User: My starting design is a nanobody against ketohydroxyglutarate aldolase from Agromyces. How does it sit on the target?

Target: MSEPDAPGGRRVHVTVTGRGVDDALADLRDAGLEVDEALRGLGIVTGRAAPDAVERMRGLPGVTVEPEDQVQLPPPDAPVQ

Starting design: EVQLVESGGGLVQAGDSLRLSCTASGRIDSTDVRAWFRQAPGKEREFVSVIDQARNATDYADSVRGRFSISADSAKNTVYLQMNSLKPEDTAVYYCAVIARRNGHVNLLPSRVAHWGQGTQVTVSS

Structure prediction before any mutation:
């Protein structure tokens, strides 16, 4: 069985395109997103989601999800040092 | 090799105002965005405000909306955060950030920030 995340899951960044942010928020919450911020002018929603919820959100139209992985997303394995 | 220098932090009382500045040295892509984050002791660094000059857009975390205002002076390569009606829960180190636009999108996760400033302490006593 996969490792359960902590309550609330991991930080995620959601970009909403081609639809209204408020409309996407309903779908995102239904998929399991705990919303932290909704930045309507930028088409961005941030929050926390368990891995299952991330997979559900990726199936939503007009939604691109980037979880804050266990590592930084800049050049892999190249932390600033 | 962009360097970001914050200033304007300090100790104030609840209800006071402060204005933070962040001046960049070096080249910042005109499509990159500038943002403020903050980190209270024992907490994760959290988003505060963003200004996207290329799209003439600003936005704020809900906790500061209506009290904080972000602006920019392109000629001075400087962004500002006007913080009004400060509360003790605003106490934190405030960091300015440059966030690269990738594929036309901006990602506000702290792990995606291209450049951080060194931070300026803001302390709000009750």
């Amino acid at each position: 069985m996969s490792e359960p995340d902590a309550p609330g899951g991991r930080r995620v960044h959601v970009t909403v395109t081609g639809r209204g942010v408020d409309d996407a928020l309903a779908d995102l919450r239904d998929a399991g997103l705990e919303v932290d911020e909704a930045l309507r002018g930028l088409g961005i929603v941030t929050g926390r989601a368990a891995p299952d919820a991330v997979e559900r959100m990726r199936g939503l139209p007009g939604v691109t999800v980037e979880p804050e992985d266990q590592v930084q997303l800049p050049p892999p394995d190249a932390p600033v040092q | 090799e962009v360097q970001l220098v914050e200033s304007g932090g300090g100790l104030v009382q609840a209800g006071d105002s402060l204005r933070l500045s962040c001046t960049a040295s070096g080249r910042i892509d005109s499509t990159d965005v500038r943002a403020w984050f903050r980190q209270a002791p024992g907490k994760e660094r959290e988003f505060v405000s963003v200004i996207d000059q290329a799209r003439n857009a600003t936005d704020y975390a809900d906790s500061v909306r209506g009290r904080f205002s972000i602006s920019a002076d392109s000629a001075k390569n400087t962004v500002y955060l006007q913080m009004n009606s400060l509360k003790p829960e605003d106490t934190a180190v405030y960091y300015c950030a440059v966030i690269a636009r990738r594929n036309g999108h901006v990602n506000l996760l702290p792990s995606r920030v291209a450049h951080w400033g060194q931070g300026t302490q803001v302390t709000v006593s009750s």

Reply: The predictions give it no reliable placement. Every structure here is computed, as is every binding outcome drawn from it; none is measured. Numbering runs sequentially along each chain, without an antibody scheme.

User: Is D59F, in the binder's CDR2 loop, something I'd regret ordering, binding-wise?

Reply: Probably; predicted binding gets worse. A small acidic side chain becomes a bulky aromatic one, but neither version docks clearly enough to show why that hurts. The starting design remains the running best.

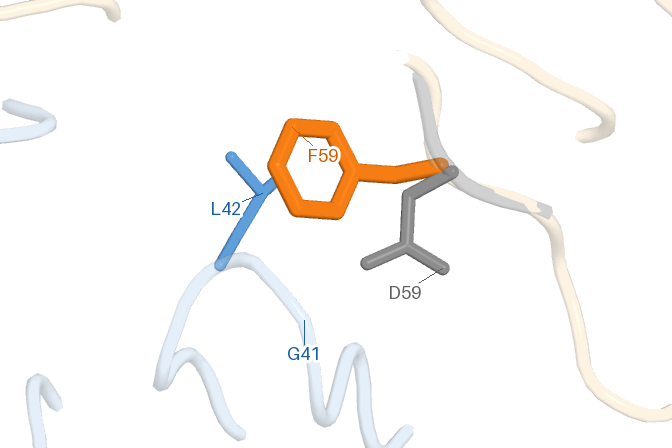
D59F near target Gly41 and Leu42, with the old binder overlaid on the new pose: old side chain gray, new orange, target residues blue. The close-ups each come from a single predicted structure, whose polar contacts are dashed; the description keeps to bonds found in a majority of the models.

User: If L109S, in CDR3, were the only difference from the running best, would binding remain the same?

Reply: Yes, it is predicted to stay about the same. Trading hydrophobic leucine for small, polar serine leaves the placement uncertain, and the replacement is not kept.

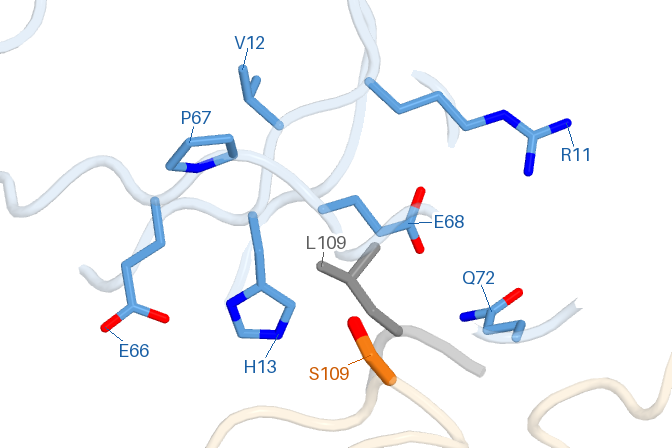
L109S beside target Arg11, Val12, His13 and Glu68.

User: Can you tell me whether D59N damages the interface?

Reply: Yes, modelled binding suffers, so Asp59 stays. Asparagine has nearly the same shape without the charge, which suggests the charge matters, though no dependable pose confirms it.

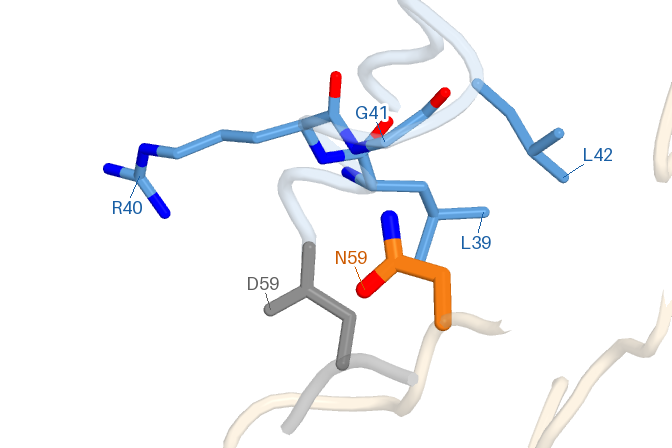
D59N with target Leu39 through Leu42.

User: Does R102Q, in CDR3, cost us anything in binding?

Reply: No real cost; predicted binding holds. Glutamine removes a positive charge without settling the nanobody anywhere, so the running best stands.

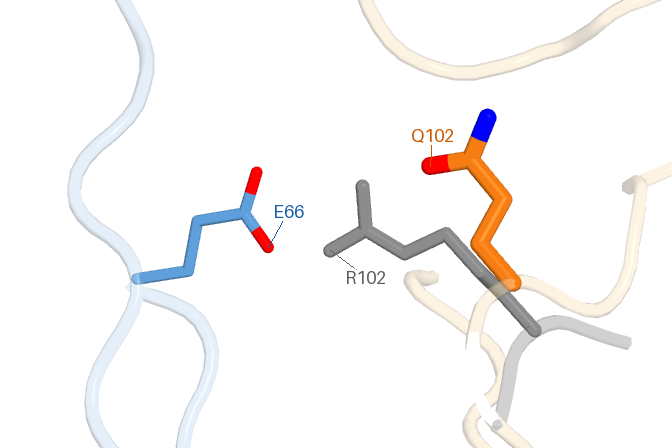
R102Q near target Glu66.

User: Would I regret ordering D59V?

Reply: Probably; binding is expected to weaken, and the variant is dropped. The pose is still unresolved, but phenylalanine, asparagine and valine all remove the carboxylate, a plausible common cause.

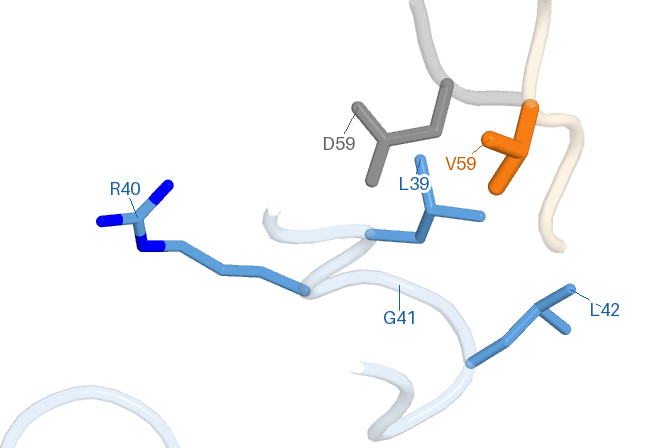
D59V alongside target Leu39 through Leu42.

User: With only N107S changed in CDR3, would binding remain the same?

Reply: Yes, roughly, in the predictions. One polar side chain gives way to a shorter one, no clear docking emerges, and we keep asparagine.

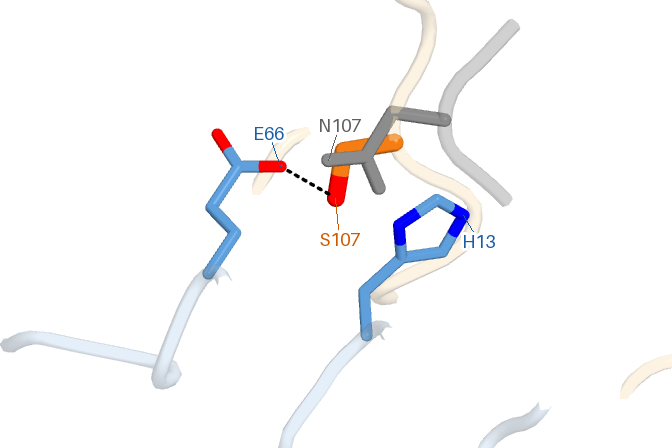
N107S with target His13 and Glu66.

User: Does combining D52S in CDR2 with R102L, N107Y and R112F in CDR3 damage the interface?

Reply: Yes, computed binding suffers, so none carries forward. The variant sheds charges and adds hydrophobic bulk, but without trustworthy contacts I can't say which replacement is responsible.

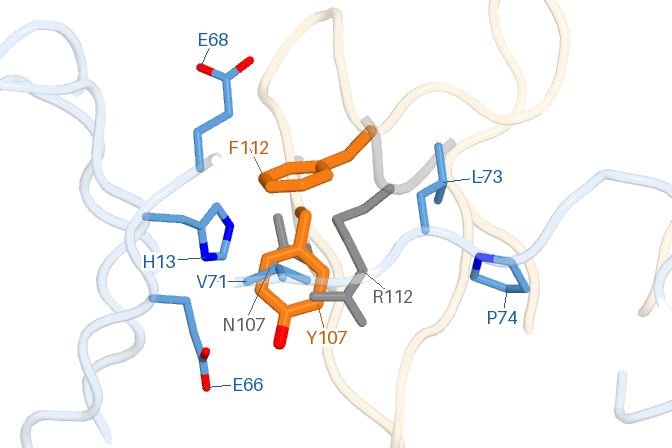
R112F and N107Y near target His13, Glu66, Glu68 and Leu73.

User: Do R102N, L108W, L109K and P110S together cost us anything?

Reply: Yes, predicted binding drops, and the set is discarded. CDR3 gains a large ring, has a positive charge relocated and loses a stiffening proline. The placement is too doubtful to explain the loss.

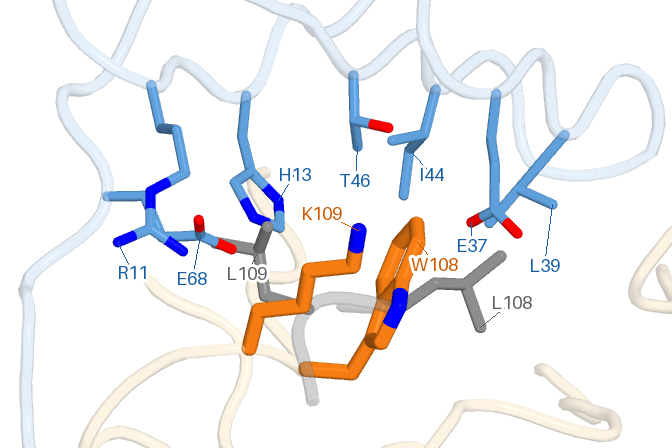
L109K and L108W among target Arg11, His13, Leu39, Ile44 and Glu68.

User: Is L109G an order I'd regret?

Reply: Not really; modelled binding is about unchanged. Where leucine had no reliable placement, glycine just grazes target His13 and Glu68, with no side chain to pack there. The starting design stays the running best.

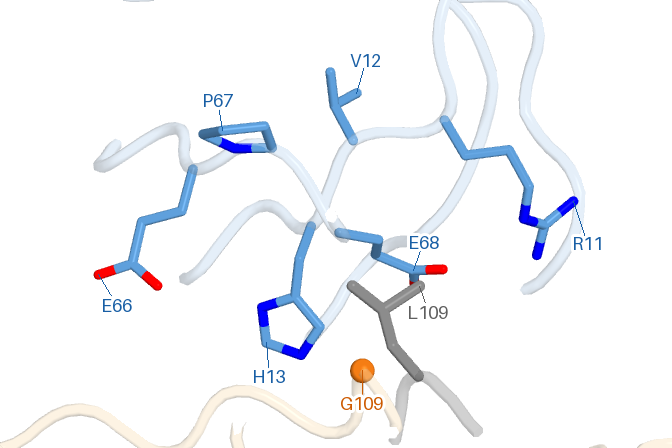
L109G beside target Arg11, Val12, His13 and Glu68.

User: If I combined D59F, N107T, P110R and R112H, would binding remain the same?

Reply: No, it is predicted to decrease, again without a credible pose, so these are left behind. D59F is unfavorable alone and may contribute, but the CDR3 replacements could too.

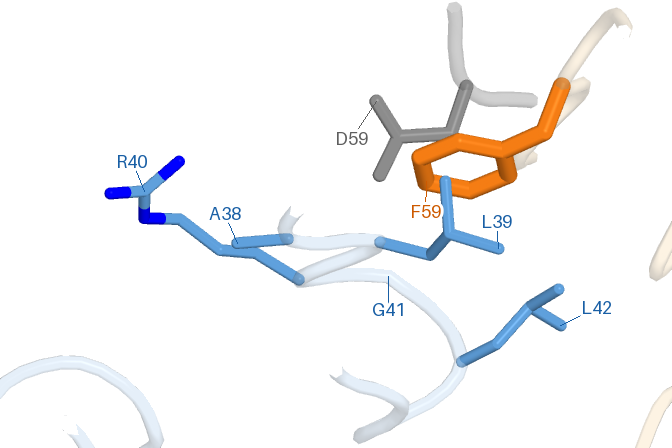
This variant's D59F near target Ala38 through Leu42.

User: Could you tell me whether L108I, L109D, P110S and R112E together damage the interface?

Reply: Yes, expected binding suffers, and the running best stands. CDR3 becomes more acidic and probably more flexible, though there are no firm contacts to tie either change to the result.

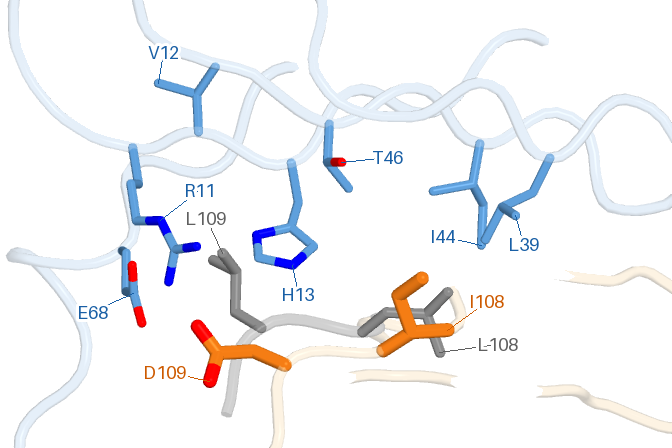
L109D and L108I among target Arg11, His13, Ile44 and Glu68.

User: Is there a binding cost to R102V, L108K, P110L and S111A together?

Reply: Yes, the predictions show a loss, so none is kept. Three CDR3 positions take aliphatic side chains while a leucine becomes charged. The docking remains uncertain, and so does the cause.

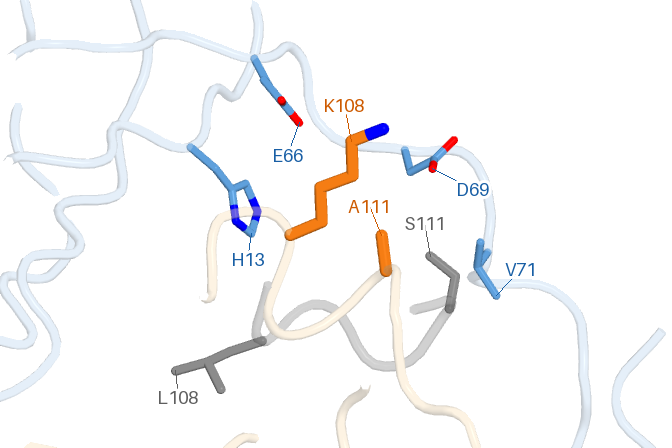
L108K and S111A near target His13, Glu66, Asp69 and Val71, with the old binder overlaid on the new pose.

User: Is L109F something I'd regret ordering?

Reply: No, it greatly improves predicted binding. The leucine version has no settled position, whereas binder Phe109 rests against target Arg11, Val12 and His13 on a strand, and Glu68 in a loop. Its broad, flat ring plausibly covers this patch in a way leucine, serine and glycine cannot. This variant becomes the running best.

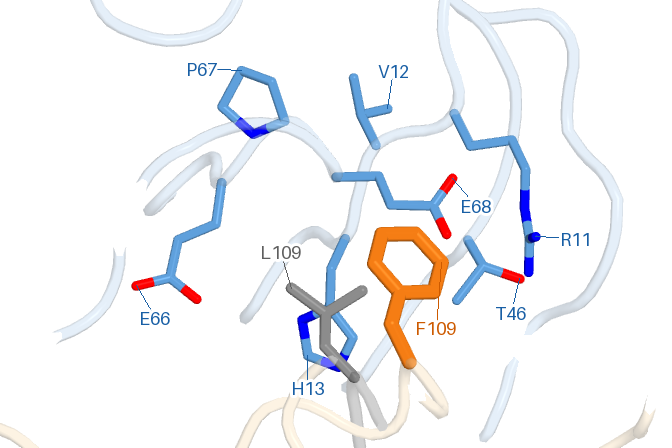
L109F with target Arg11, Val12, His13, Thr46 and Glu68.

User: If V106I, in CDR3, were the only difference from that running best, would binding remain the same?

Reply: Yes, computed binding is about level. Binder Val106 skims target His13, Thr15 and Ile44, while isoleucine, one carbon larger, sits against Ile44 alone. The closer hydrophobic contact may simply balance the glancing ones it replaces. The running best keeps valine.

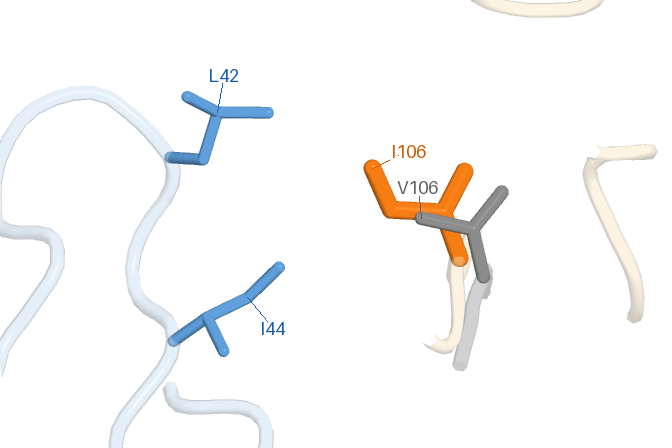
V106I near target Leu42 and Ile44.

User: Can you say whether F109Y damages the interface?

Reply: Yes, predicted binding suffers badly. Tyrosine retains the ring's contacts with target Arg11, Val12, His13 and Glu68, adds Thr46, and hydrogen-bonds to the Val12 backbone. The backbone of binder Val106 also gains a hydrogen bond to target His13. These contacts don't explain the loss; perhaps the added hydroxyl crowds the site or is costly to pull out of water. Phe109 stays.

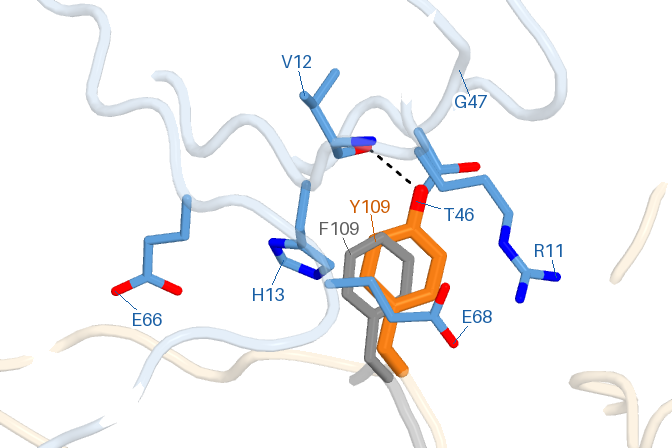
F109Y with target Arg11, Val12, His13, Thr46 and Glu68.

User: Does D29S, in CDR1, cost us anything?

Reply: No, modelled binding gains. Binder Asp29 has no consistent target contact, and serine only brushes target Ala78, but the pose shifts. Binder Arg101 now forms a backbone-to-backbone hydrogen bond with target Asp77, while binder Arg102 lies against target Leu73 and hydrogen-bonds to the Pro74 backbone. Removing a negative charge may ease the approach to this aspartate-bearing loop. Ser29 joins Phe109 in the running best.

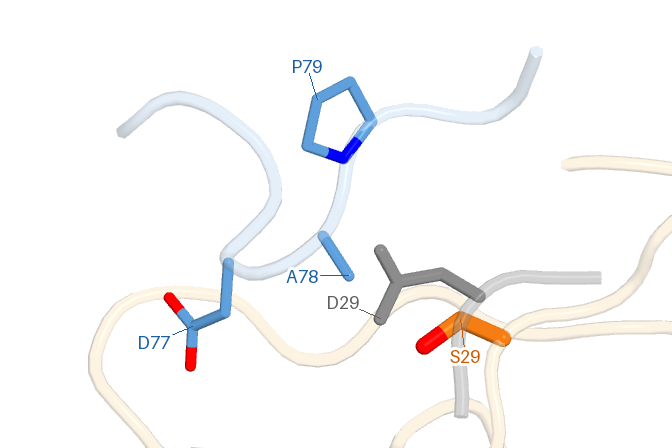
D29S beside target Asp77, Ala78 and Pro79.

User: Would I regret ordering D59E, R101G, G104Y and N107P together?

Reply: Probably; predicted binding gets far worse, and the variant has no dependable pose. In the running best, which stands, Asp59 contacts target Leu39 and hydrogen-bonds to the backbone of target Arg40 and Gly41. The backbones of binder Arg101 and Gly104 bond to target Asp77, and binder Asn107 meets target His13 and hydrogen-bonds to Glu66. Glutamate may overreach, proline lacks asparagine's amide, and moving a glycine could reshape CDR3, but no single replacement can be blamed.

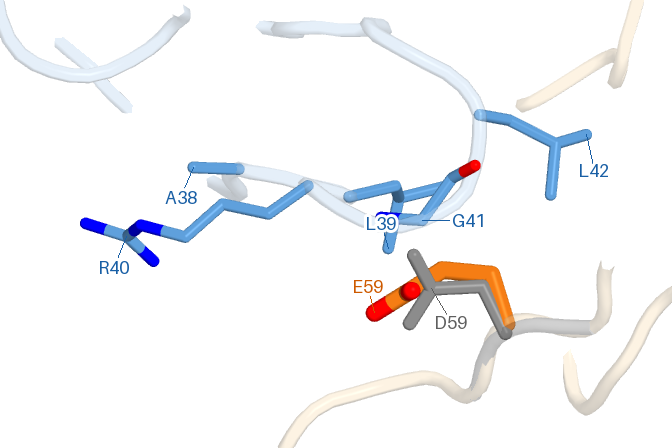
D59E near target Ala38 through Leu42, with the variant overlaid on the earlier design's pose.

User: With N56G in CDR2 plus N103D, H105L and V106I in CDR3, would binding remain the same?

Reply: No, it is predicted to increase, and all four enter the running best. Binder position 56 makes no lasting contact either way. Binder Asp103 keeps asparagine's packing against target Pro74 and its backbone hydrogen bond to Asp77, although two negative charges now sit close together. Binder Leu105 reaches target Thr64 as well as Thr15, which histidine already contacts. Binder Ile106 settles against target Ile44, and binder Asp59 gains contact with target Leu42.

Leucine may suit the threonines' methyl groups, but the credit belongs to the set; V106I alone made little difference earlier.

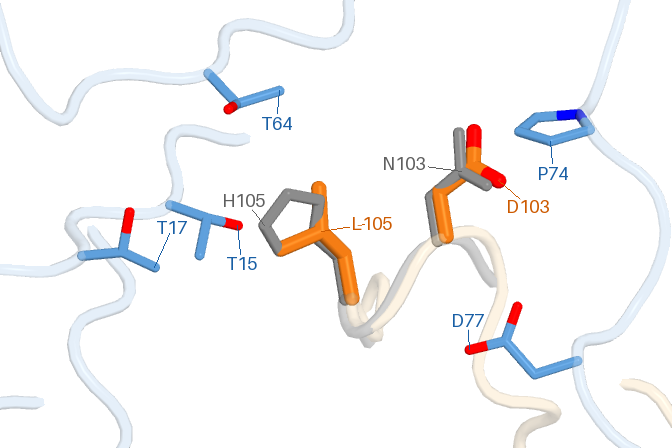
N103D and H105L with target Thr15, Thr64, Pro74 and Asp77.

User: Does combining T58V in CDR2 with D103N, L105H and F109L damage the interface?

Reply: Yes, expected binding falls sharply, so the running best is unchanged. Binder position 58 loses its light touch on target Gly41 and Leu42, and 103 lets go of target Pro74 and Asp77. Binder His105 only grazes target Thr15, while binder Leu109 keeps phenylalanine's partners except Thr46.

The pose shifts, forming a salt bridge from binder Glu44 to target Arg48. However, binder Asp62 stops packing against target Glu37, and binder Arg101 and Arg102 lose their hydrogen bonds to target Asp77 and Pro74. Given the earlier effect of L109F, losing the ring is a likely contributor, though it isn't isolated here.

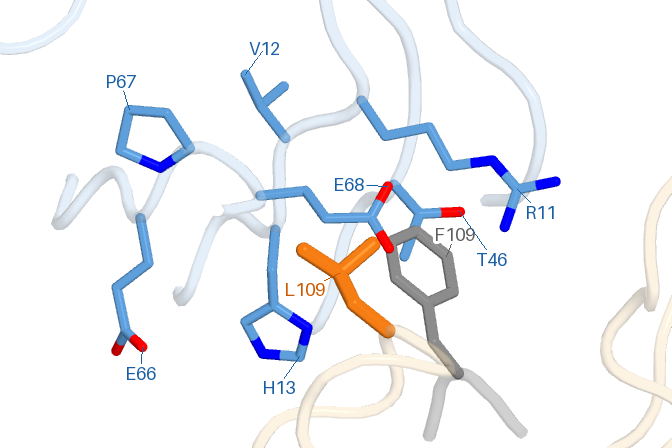
F109L with target Arg11, Val12, His13, Thr46 and Glu68.

User: Which design is best overall?

Reply: The one carrying D29S, N56G, N103D, H105L, V106I and L109F. Its predicted binding is far better than the start's, and its interface is confidently modelled.

Final design: EVQLVESGGGLVQAGDSLRLSCTASGRISSTDVRAWFRQAPGKEREFVSVIDQARGATDYADSVRGRFSISADSAKNTVYLQMNSLKPEDTAVYYCAVIARRDGLINLFPSRVAHWGQGTQVTVSS

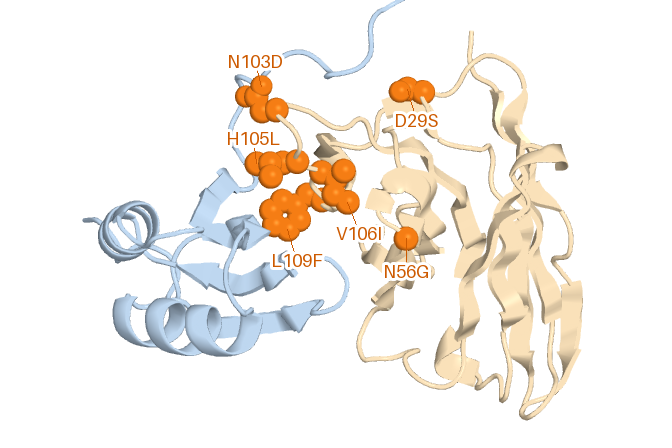
The whole final complex, with the target pale blue, the binder pale orange and side chains that differ from the start as orange spheres.

User: What does this target want from a binder?

Reply: The predictions favor a CDR3 that lays hydrophobic side chains across the target's strands. Phenylalanine at 109, against target Arg11 through His13, Thr46 and Glu68, has the clearest support. Beside it, binder Leu105 covers target Thr15 and Thr64, and binder Ile106 and Leu108 meet target Ile44.

Polar contacts surround that patch. Target Glu66 takes a hydrogen bond from binder Asn107 and a salt bridge from binder Arg112. Binder residues 101 to 104 hold the target's Leu73 to Asp77 loop, largely through backbone hydrogen bonds, and serine is preferred to aspartate at binder position 29. In CDR2, the short, acidic Asp59 suits the backbone of target Arg40 and Gly41, while Val50, Ala57 and framework Phe47 cover the flanking target leucines.

The predictions argue against replacing Asp59, putting tyrosine or a smaller side chain at 109, or changing several hydrogen-bonding positions at once.